Researcher: The target is a type II toxin-antitoxin system RelE/ParE family toxin: MGYTTRFTPAAQREMLKIPRPDAVRILHRLTDLQKAMDAGDTSAFDIKALQGHSSRLRLRVADYRVVYTVEDGRLIVWVLAVGNRRDIYRQIP

The starting nanobody is: QLQLVESGGGLVQAGGSMRLSCAASRNDNIISMGWHRQAPGKQRELVAKIASHSTDYADSVKGRFTISRDNTKNTVYLQMNSLKVEDTAVYYCAALVRRTGRFYWGQGTQVTVSS

Predicted starting complex, target first:
């Protein structure tokens, strides 16, 4: 019982481009988010809904932004971006 | 603001059945809804959850409890069969809202199973 996380191929490629310690931090934070969702309390996380895409959410992890959706008990990570909010919009199909 | 209203709790004998309802006050792009419970002196635990095409249950209630949804009424039900004394708890409805990525909670309804 619980939420699981999936990465799109594009998001997986972005994870491979960043420094390994940063990638580990993001993965750990996503695991914590899964647990928080199982417990029904995500208040400790910096989450916002993205404008123009009502189904898409953004989790901030340090200087990174993780764009995801929640579908049938899964967190689907679409985009990972560094520090620049405009880059997020260019990477979203 | 989204409000969740639970109903259907009360006192029931062991082996009996009870149905809980949770109505959402509006359609706020609810991603999933679920039931949690908190027994005296214990941590709150997830009992069952439902999304568009999936349900999931705690092992302690599988085969006895069924979660269902009426999408036309923004209402989720928990059918509880073969109730045991250990099912005694306050049952809370929770909804994950897409707009905020956050959970909203009802006030809870007491379920007491007597032996």

Modeller: All structures and binding effects here are predictions, and experiments might show otherwise.

Researcher: Numbering sequentially along each chain, what do R102K and F103R in the binder's CDR3 do?

Modeller: The modelled interface deteriorates sharply. In the parent sequence, F103 rests against target M37, G40 and T42, while R102 only grazes the surface. The candidate cannot be placed reliably, perhaps because a charge replaces a ring beside the nonpolar methionine.

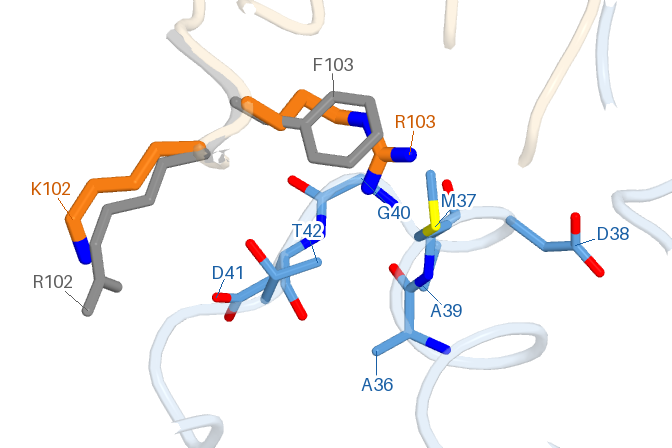
F103R and R102K overlaid on the parent's pose near target M37, G40 and T42, with old side chains gray, new ones orange and target residues blue. Throughout, dashed lines are the polar contacts of just the one model drawn; only those that persist from model to model count as bonds in the text.

Researcher: What about D56N in CDR2 with F103G?

Modeller: This is a far poorer predicted binder, with no dependable placement. Asparagine keeps roughly the shape of binder D56, which touches target M1. Glycine removes the whole ring at 103, making it the likelier cause, though neither mutation is isolated.

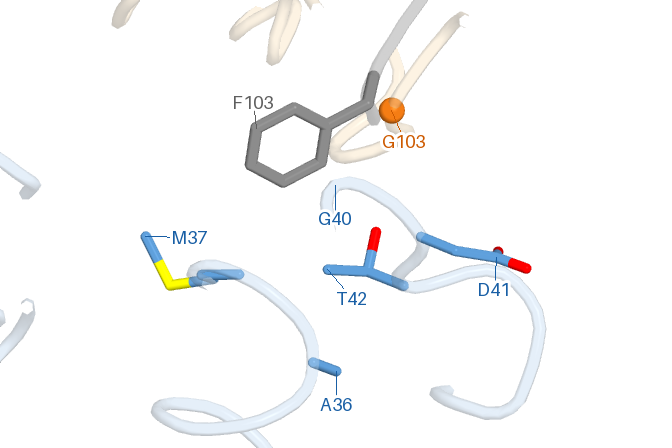
F103G beside target M37, G40 and T42.

Researcher: And S52E in CDR2 with G101E in CDR3?

Modeller: The modelled interface deteriorates greatly, leaving the binder's position uncertain. Binder S52 only brushes target D72, but G101 hydrogen-bonds through its backbone to target T42. Glutamate may crowd that spot, or be repelled by the aspartate near 52.

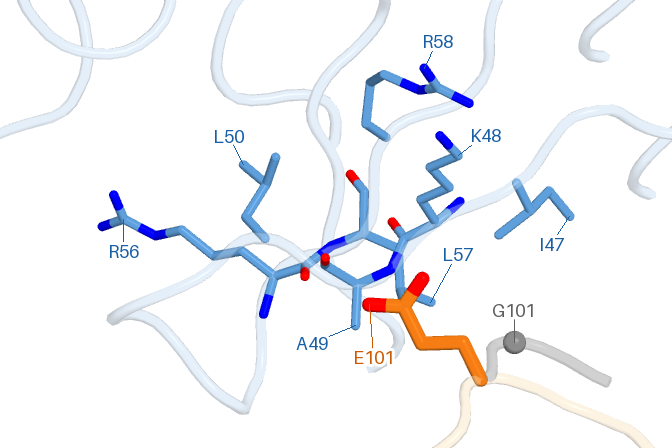
G101E overlaid on the parent's pose near target I47, A49 and L57.

Researcher: How do I31V and S32R in CDR1 fare?

Modeller: They give a poorer predicted binder. Binder residue 31 still touches target V70, and 32 still hydrogen-bonds to target Y3. New hydrogen bonds link R32 to the backbone of target M37 and binder H53 to target D72, while binder K49 loses target Y3. The contacts do not clearly explain the decline.

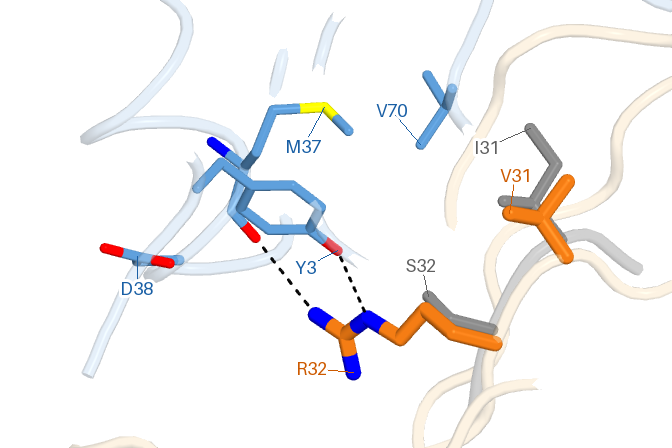
S32R and I31V with target Y3, M37, D38 and V70.

Researcher: What if CDR3 takes R99Y, G101L and F103H?

Modeller: That candidate is a much poorer predicted binder and finds no convincing pose. Binder R99 hardly reaches target A49, so the likelier problems are added bulk at 101 and a smaller, more polar ring facing target M37.

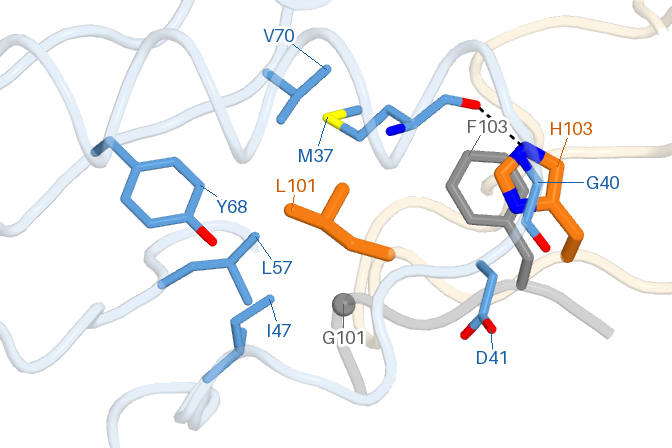
G101L and F103H among target M37, G40, I47 and L57.

Researcher: And S54I with D56R in CDR2?

Modeller: The modelled interface deteriorates severely, and no reliable arrangement emerges. Binder S54 lies against target D72, and binder D56 against target M1. Isoleucine may suit the carboxylate poorly, and reversing the charge at 56 could be unfavorable near the target's amino terminus.

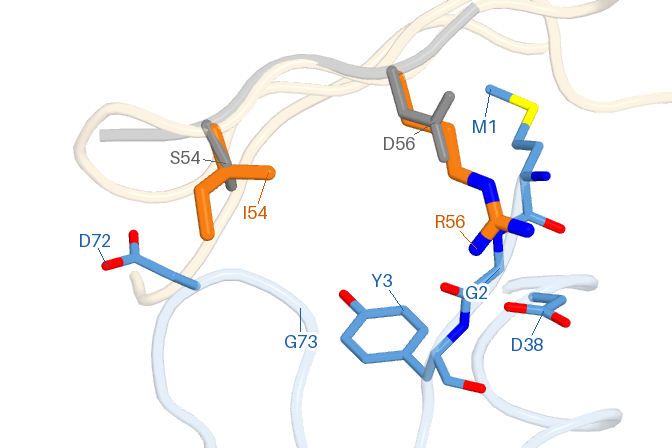
D56R and S54I overlaid on the parent's pose near target M1 and D72.

Researcher: What follows from K49R in CDR2 and R98V in CDR3?

Modeller: The modelled interface improves, and this becomes the parent sequence. Binder R49 keeps target Y3 but leaves M1, while binder V98 keeps target S55 but leaves S54. Binder G101 also loses its hydrogen bond to target T42. These losses do not account for the gain, and neither mutation can take sole credit.

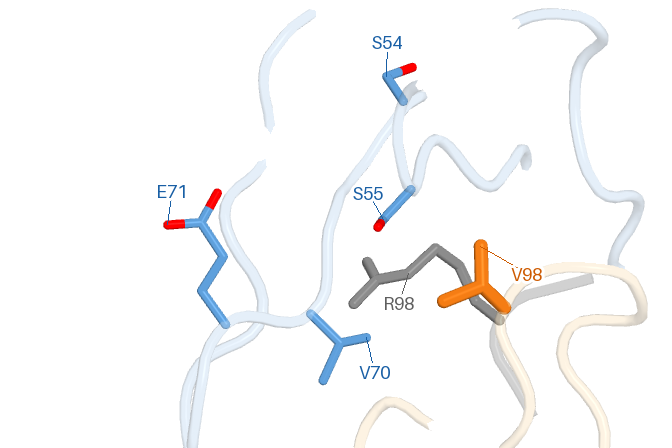
R98V beside target S54 and S55.

Researcher: On that parent sequence, what do S32M and F103N do?

Modeller: They make a far poorer predicted binder, whose placement is unresolved. Methionine lacks serine's hydroxyl for bonding to target Y3, and asparagine offers little of the ring's nonpolar surface to target M37. Either loss could matter.

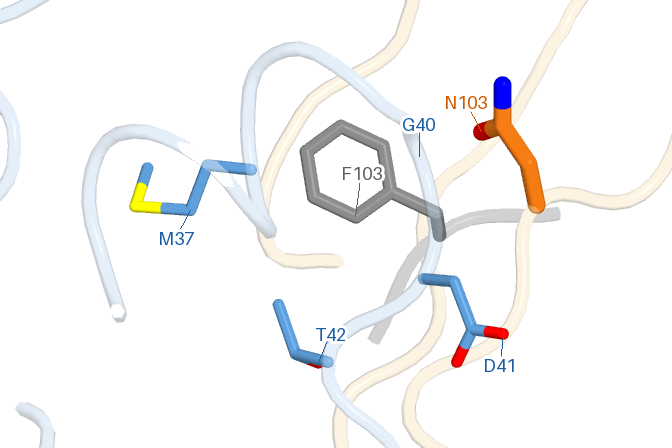
F103N with target M37, G40, D41 and T42.

Researcher: How about R49H and A51G in CDR2?

Modeller: The modelled interface deteriorates steeply, with no trustworthy pose. Binder R49 leans on target Y3, and binder A51 on target D72. Both mutations shorten the side chain, possibly removing that support, and glycine may also loosen the loop.

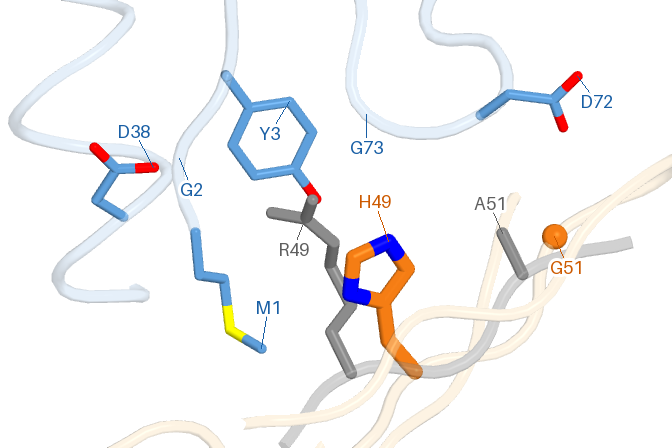
R49H and A51G near target Y3, D38 and D72.

Researcher: And Y57W and A58I in CDR2, together with G101V?

Modeller: The result is a much poorer predicted binder that cannot be positioned with confidence. Binder residues 57 and 58 only skim target M1, and G101 skims target T42, I47 and L57. Such light contacts explain little, though larger side chains might crowd the site or distort the loops.

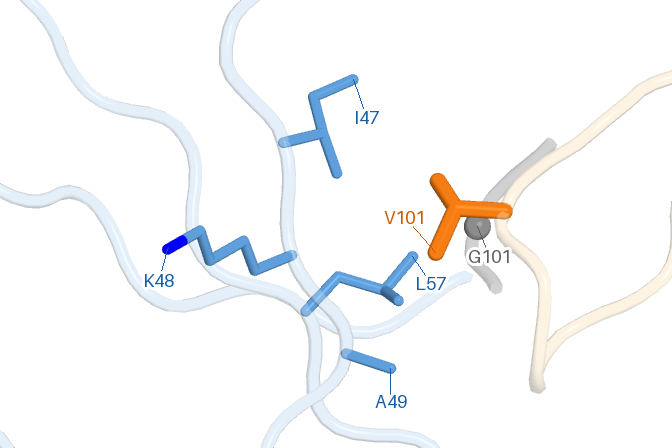
G101V near target I47, K48, A49 and L57.

Researcher: What does R99S with F103R give?

Modeller: The modelled interface deteriorates heavily, and the pose is uncertain. Binder R99 has little contact to lose, whereas F103 covers target M37, G40 and T42. Both candidates carrying F103R fare alike, suggesting that arginine substitutes poorly for the ring.

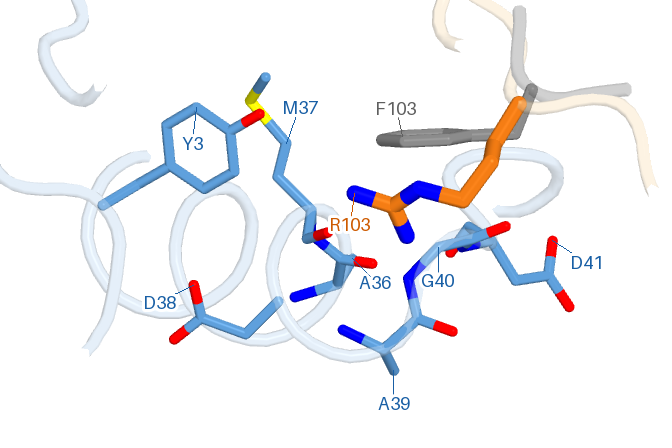
F103R overlaid on the parent's pose near target Y3, M37 and G40.

Researcher: What about I31Y, S32E and F103W together?

Modeller: This is a far poorer predicted binder. Binder Y31 reaches target S55, L57 and V70 and hydrogen-bonds to the S55 backbone, while binder E32 bonds to and rests against target Y3. However, the pose shifts: binder W103 misses target M37, binder L46 leaves target M1, and binder S54 leaves target D72. The local gains may cost too much elsewhere.

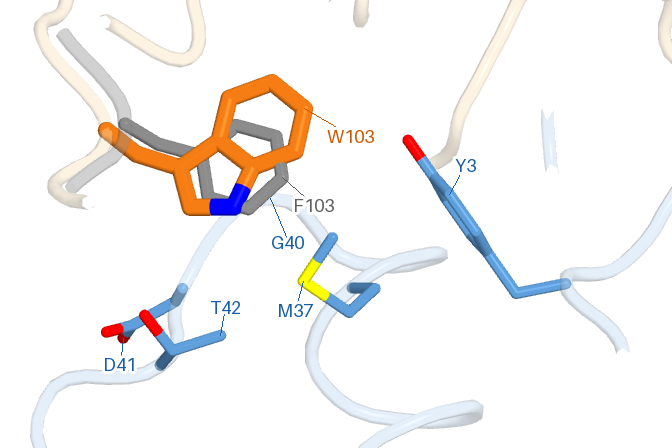
F103W with target Y3, M37, G40 and T42.

Researcher: And S32E, V98R and F103W?

Modeller: The modelled interface improves, and all three mutations enter the parent sequence. Binder E32 keeps the hydrogen bond to target Y3, lies against Y3 and V70, and bonds to the target backbone at D72 and G73. The restored R98 touches target S54 and S55, bonding to the S54 backbone. Binder W103 retains target M37, G40 and T42, so the larger ring appears to fit in this combination.

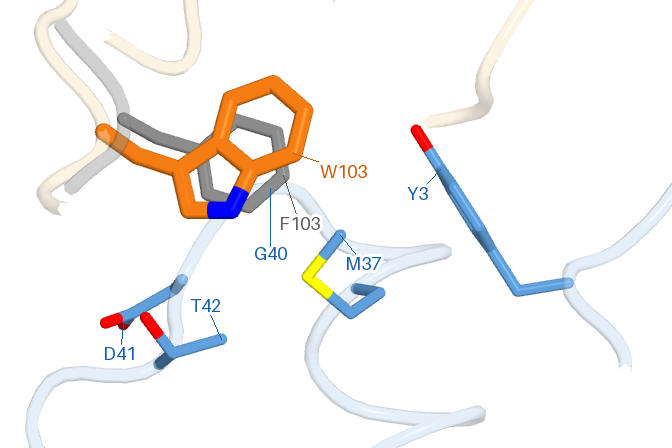
F103W beside target M37, G40, D41 and T42.

Researcher: How do S54H and D56Y fare?

Modeller: The candidate is a poorer predicted binder. In the parent sequence, binder S54 now hydrogen-bonds to target D72, and histidine keeps the contact without the bond. Target M1 scarcely meets binder Y56 and loses binder L46. A new hydrogen bond from binder R49 to target Y3 apparently does not compensate.

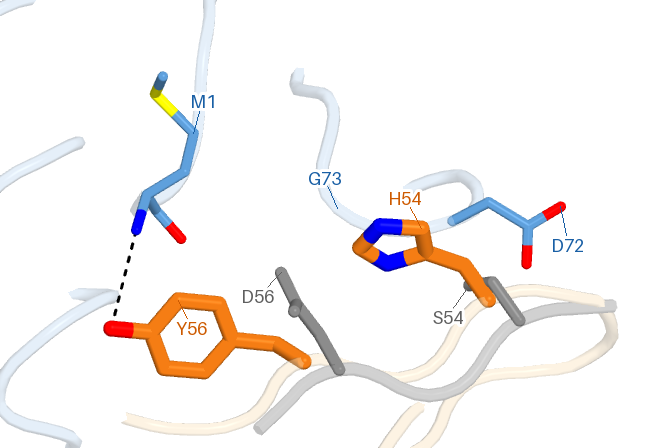
S54H and D56Y near target M1, D72 and G73.

Researcher: What do I30Y and I31Y in CDR1 do?

Modeller: They give a better predicted binder, which becomes the parent sequence. Binder residue 30 has no lasting target contact before or after. Y31 keeps target S55 and V70, adds L57 and hydrogen-bonds to the S55 backbone, plausibly because tyrosine combines nonpolar surface with a polar tip. Binder R49 gains a salt bridge to target D38 and binder W103 reaches target D41, although binder E32 loses target V70 and G73.

Y31, E32 and W103 fared badly together alongside I30 and V98, so their value seems to depend on binder position 30, 98 or both.

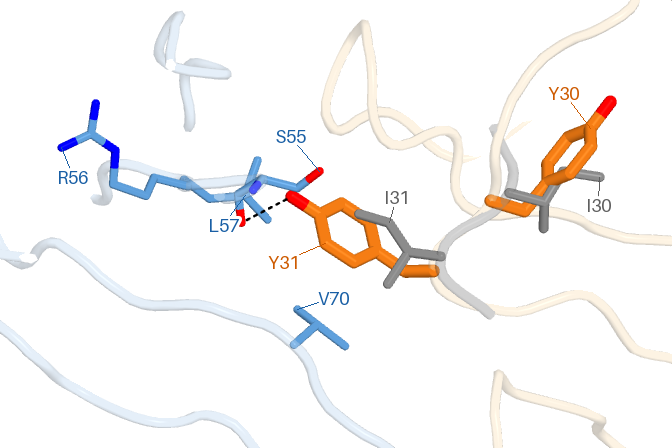
I31Y and I30Y with target S55, R56, L57 and V70.

Researcher: And E32R in CDR1 with H53L in CDR2?

Modeller: The modelled interface deteriorates drastically, leaving no credible placement. Binder E32 hydrogen-bonds to target Y3, and binder H53 to target D72. Leucine's side chain cannot make such a bond, while arginine reverses the charge at 32. Both candidates with R32 decline, though neither isolates it.

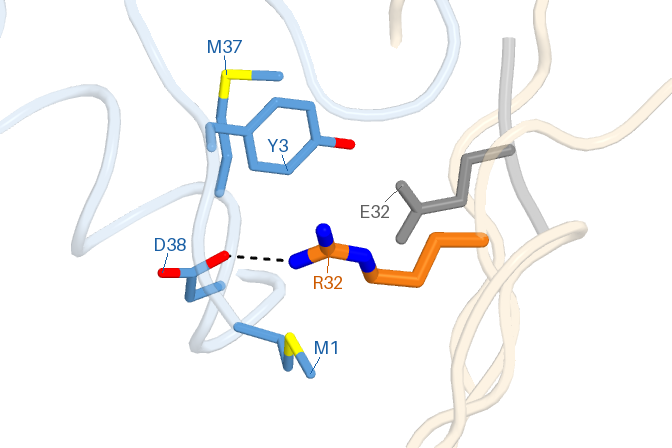
E32R near target M1, Y3, M37 and D38.

Researcher: Which design is best overall?

Modeller: The one carrying I30Y, I31Y, S32E, K49R and F103W, with position 98 back at arginine. It is a far better predicted binder than the start, with a confidently modelled interface: QLQLVESGGGLVQAGGSMRLSCAASRNDNYYEMGWHRQAPGKQRELVARIASHSTDYADSVKGRFTISRDNTKNTVYLQMNSLKVEDTAVYYCAALVRRTGRWYWGQGTQVTVSS

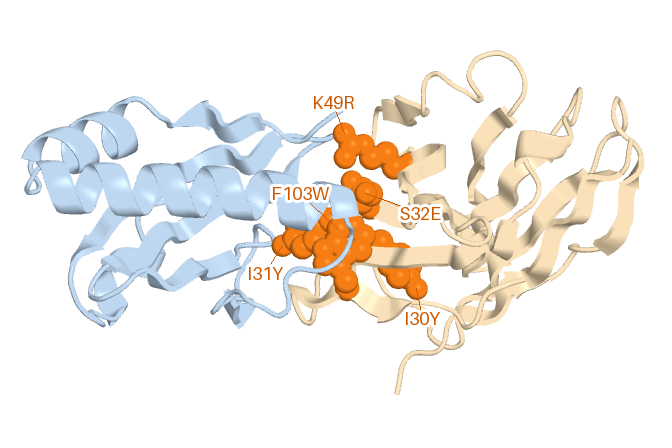
The whole final complex, with the target pale blue, the binder pale orange and side chains that differ from the start as orange spheres.

Researcher: What does this target want from a binder?

Modeller: The predictions favor a large aromatic ring at binder 103, tryptophan or phenylalanine, over target M37 and the G40 to T42 loop. Binder L96 supports it against target M37 and V70, and framework W105 bonds to the backbone of target G40. In CDR1 they favor tyrosine at 31 against target L57 and V70, and glutamate at 32 bonding to target Y3, accompanied by binder Y30 and R98. In CDR2, arginine at 49 pairs with target D38, binder residues 51 to 54 hold target D72 through close contact and hydrogen bonds, and binder D56 joins framework L46 against target M1.

They disfavor candidates with small, polar or charged replacements at binder 103, side chains added at G101, arginine at 32, or bulky replacements at 54 and 56. Because every candidate changes several residues, these preferences apply to combinations, and an added contact seems to help only when the rest of the modelled interface stays seated.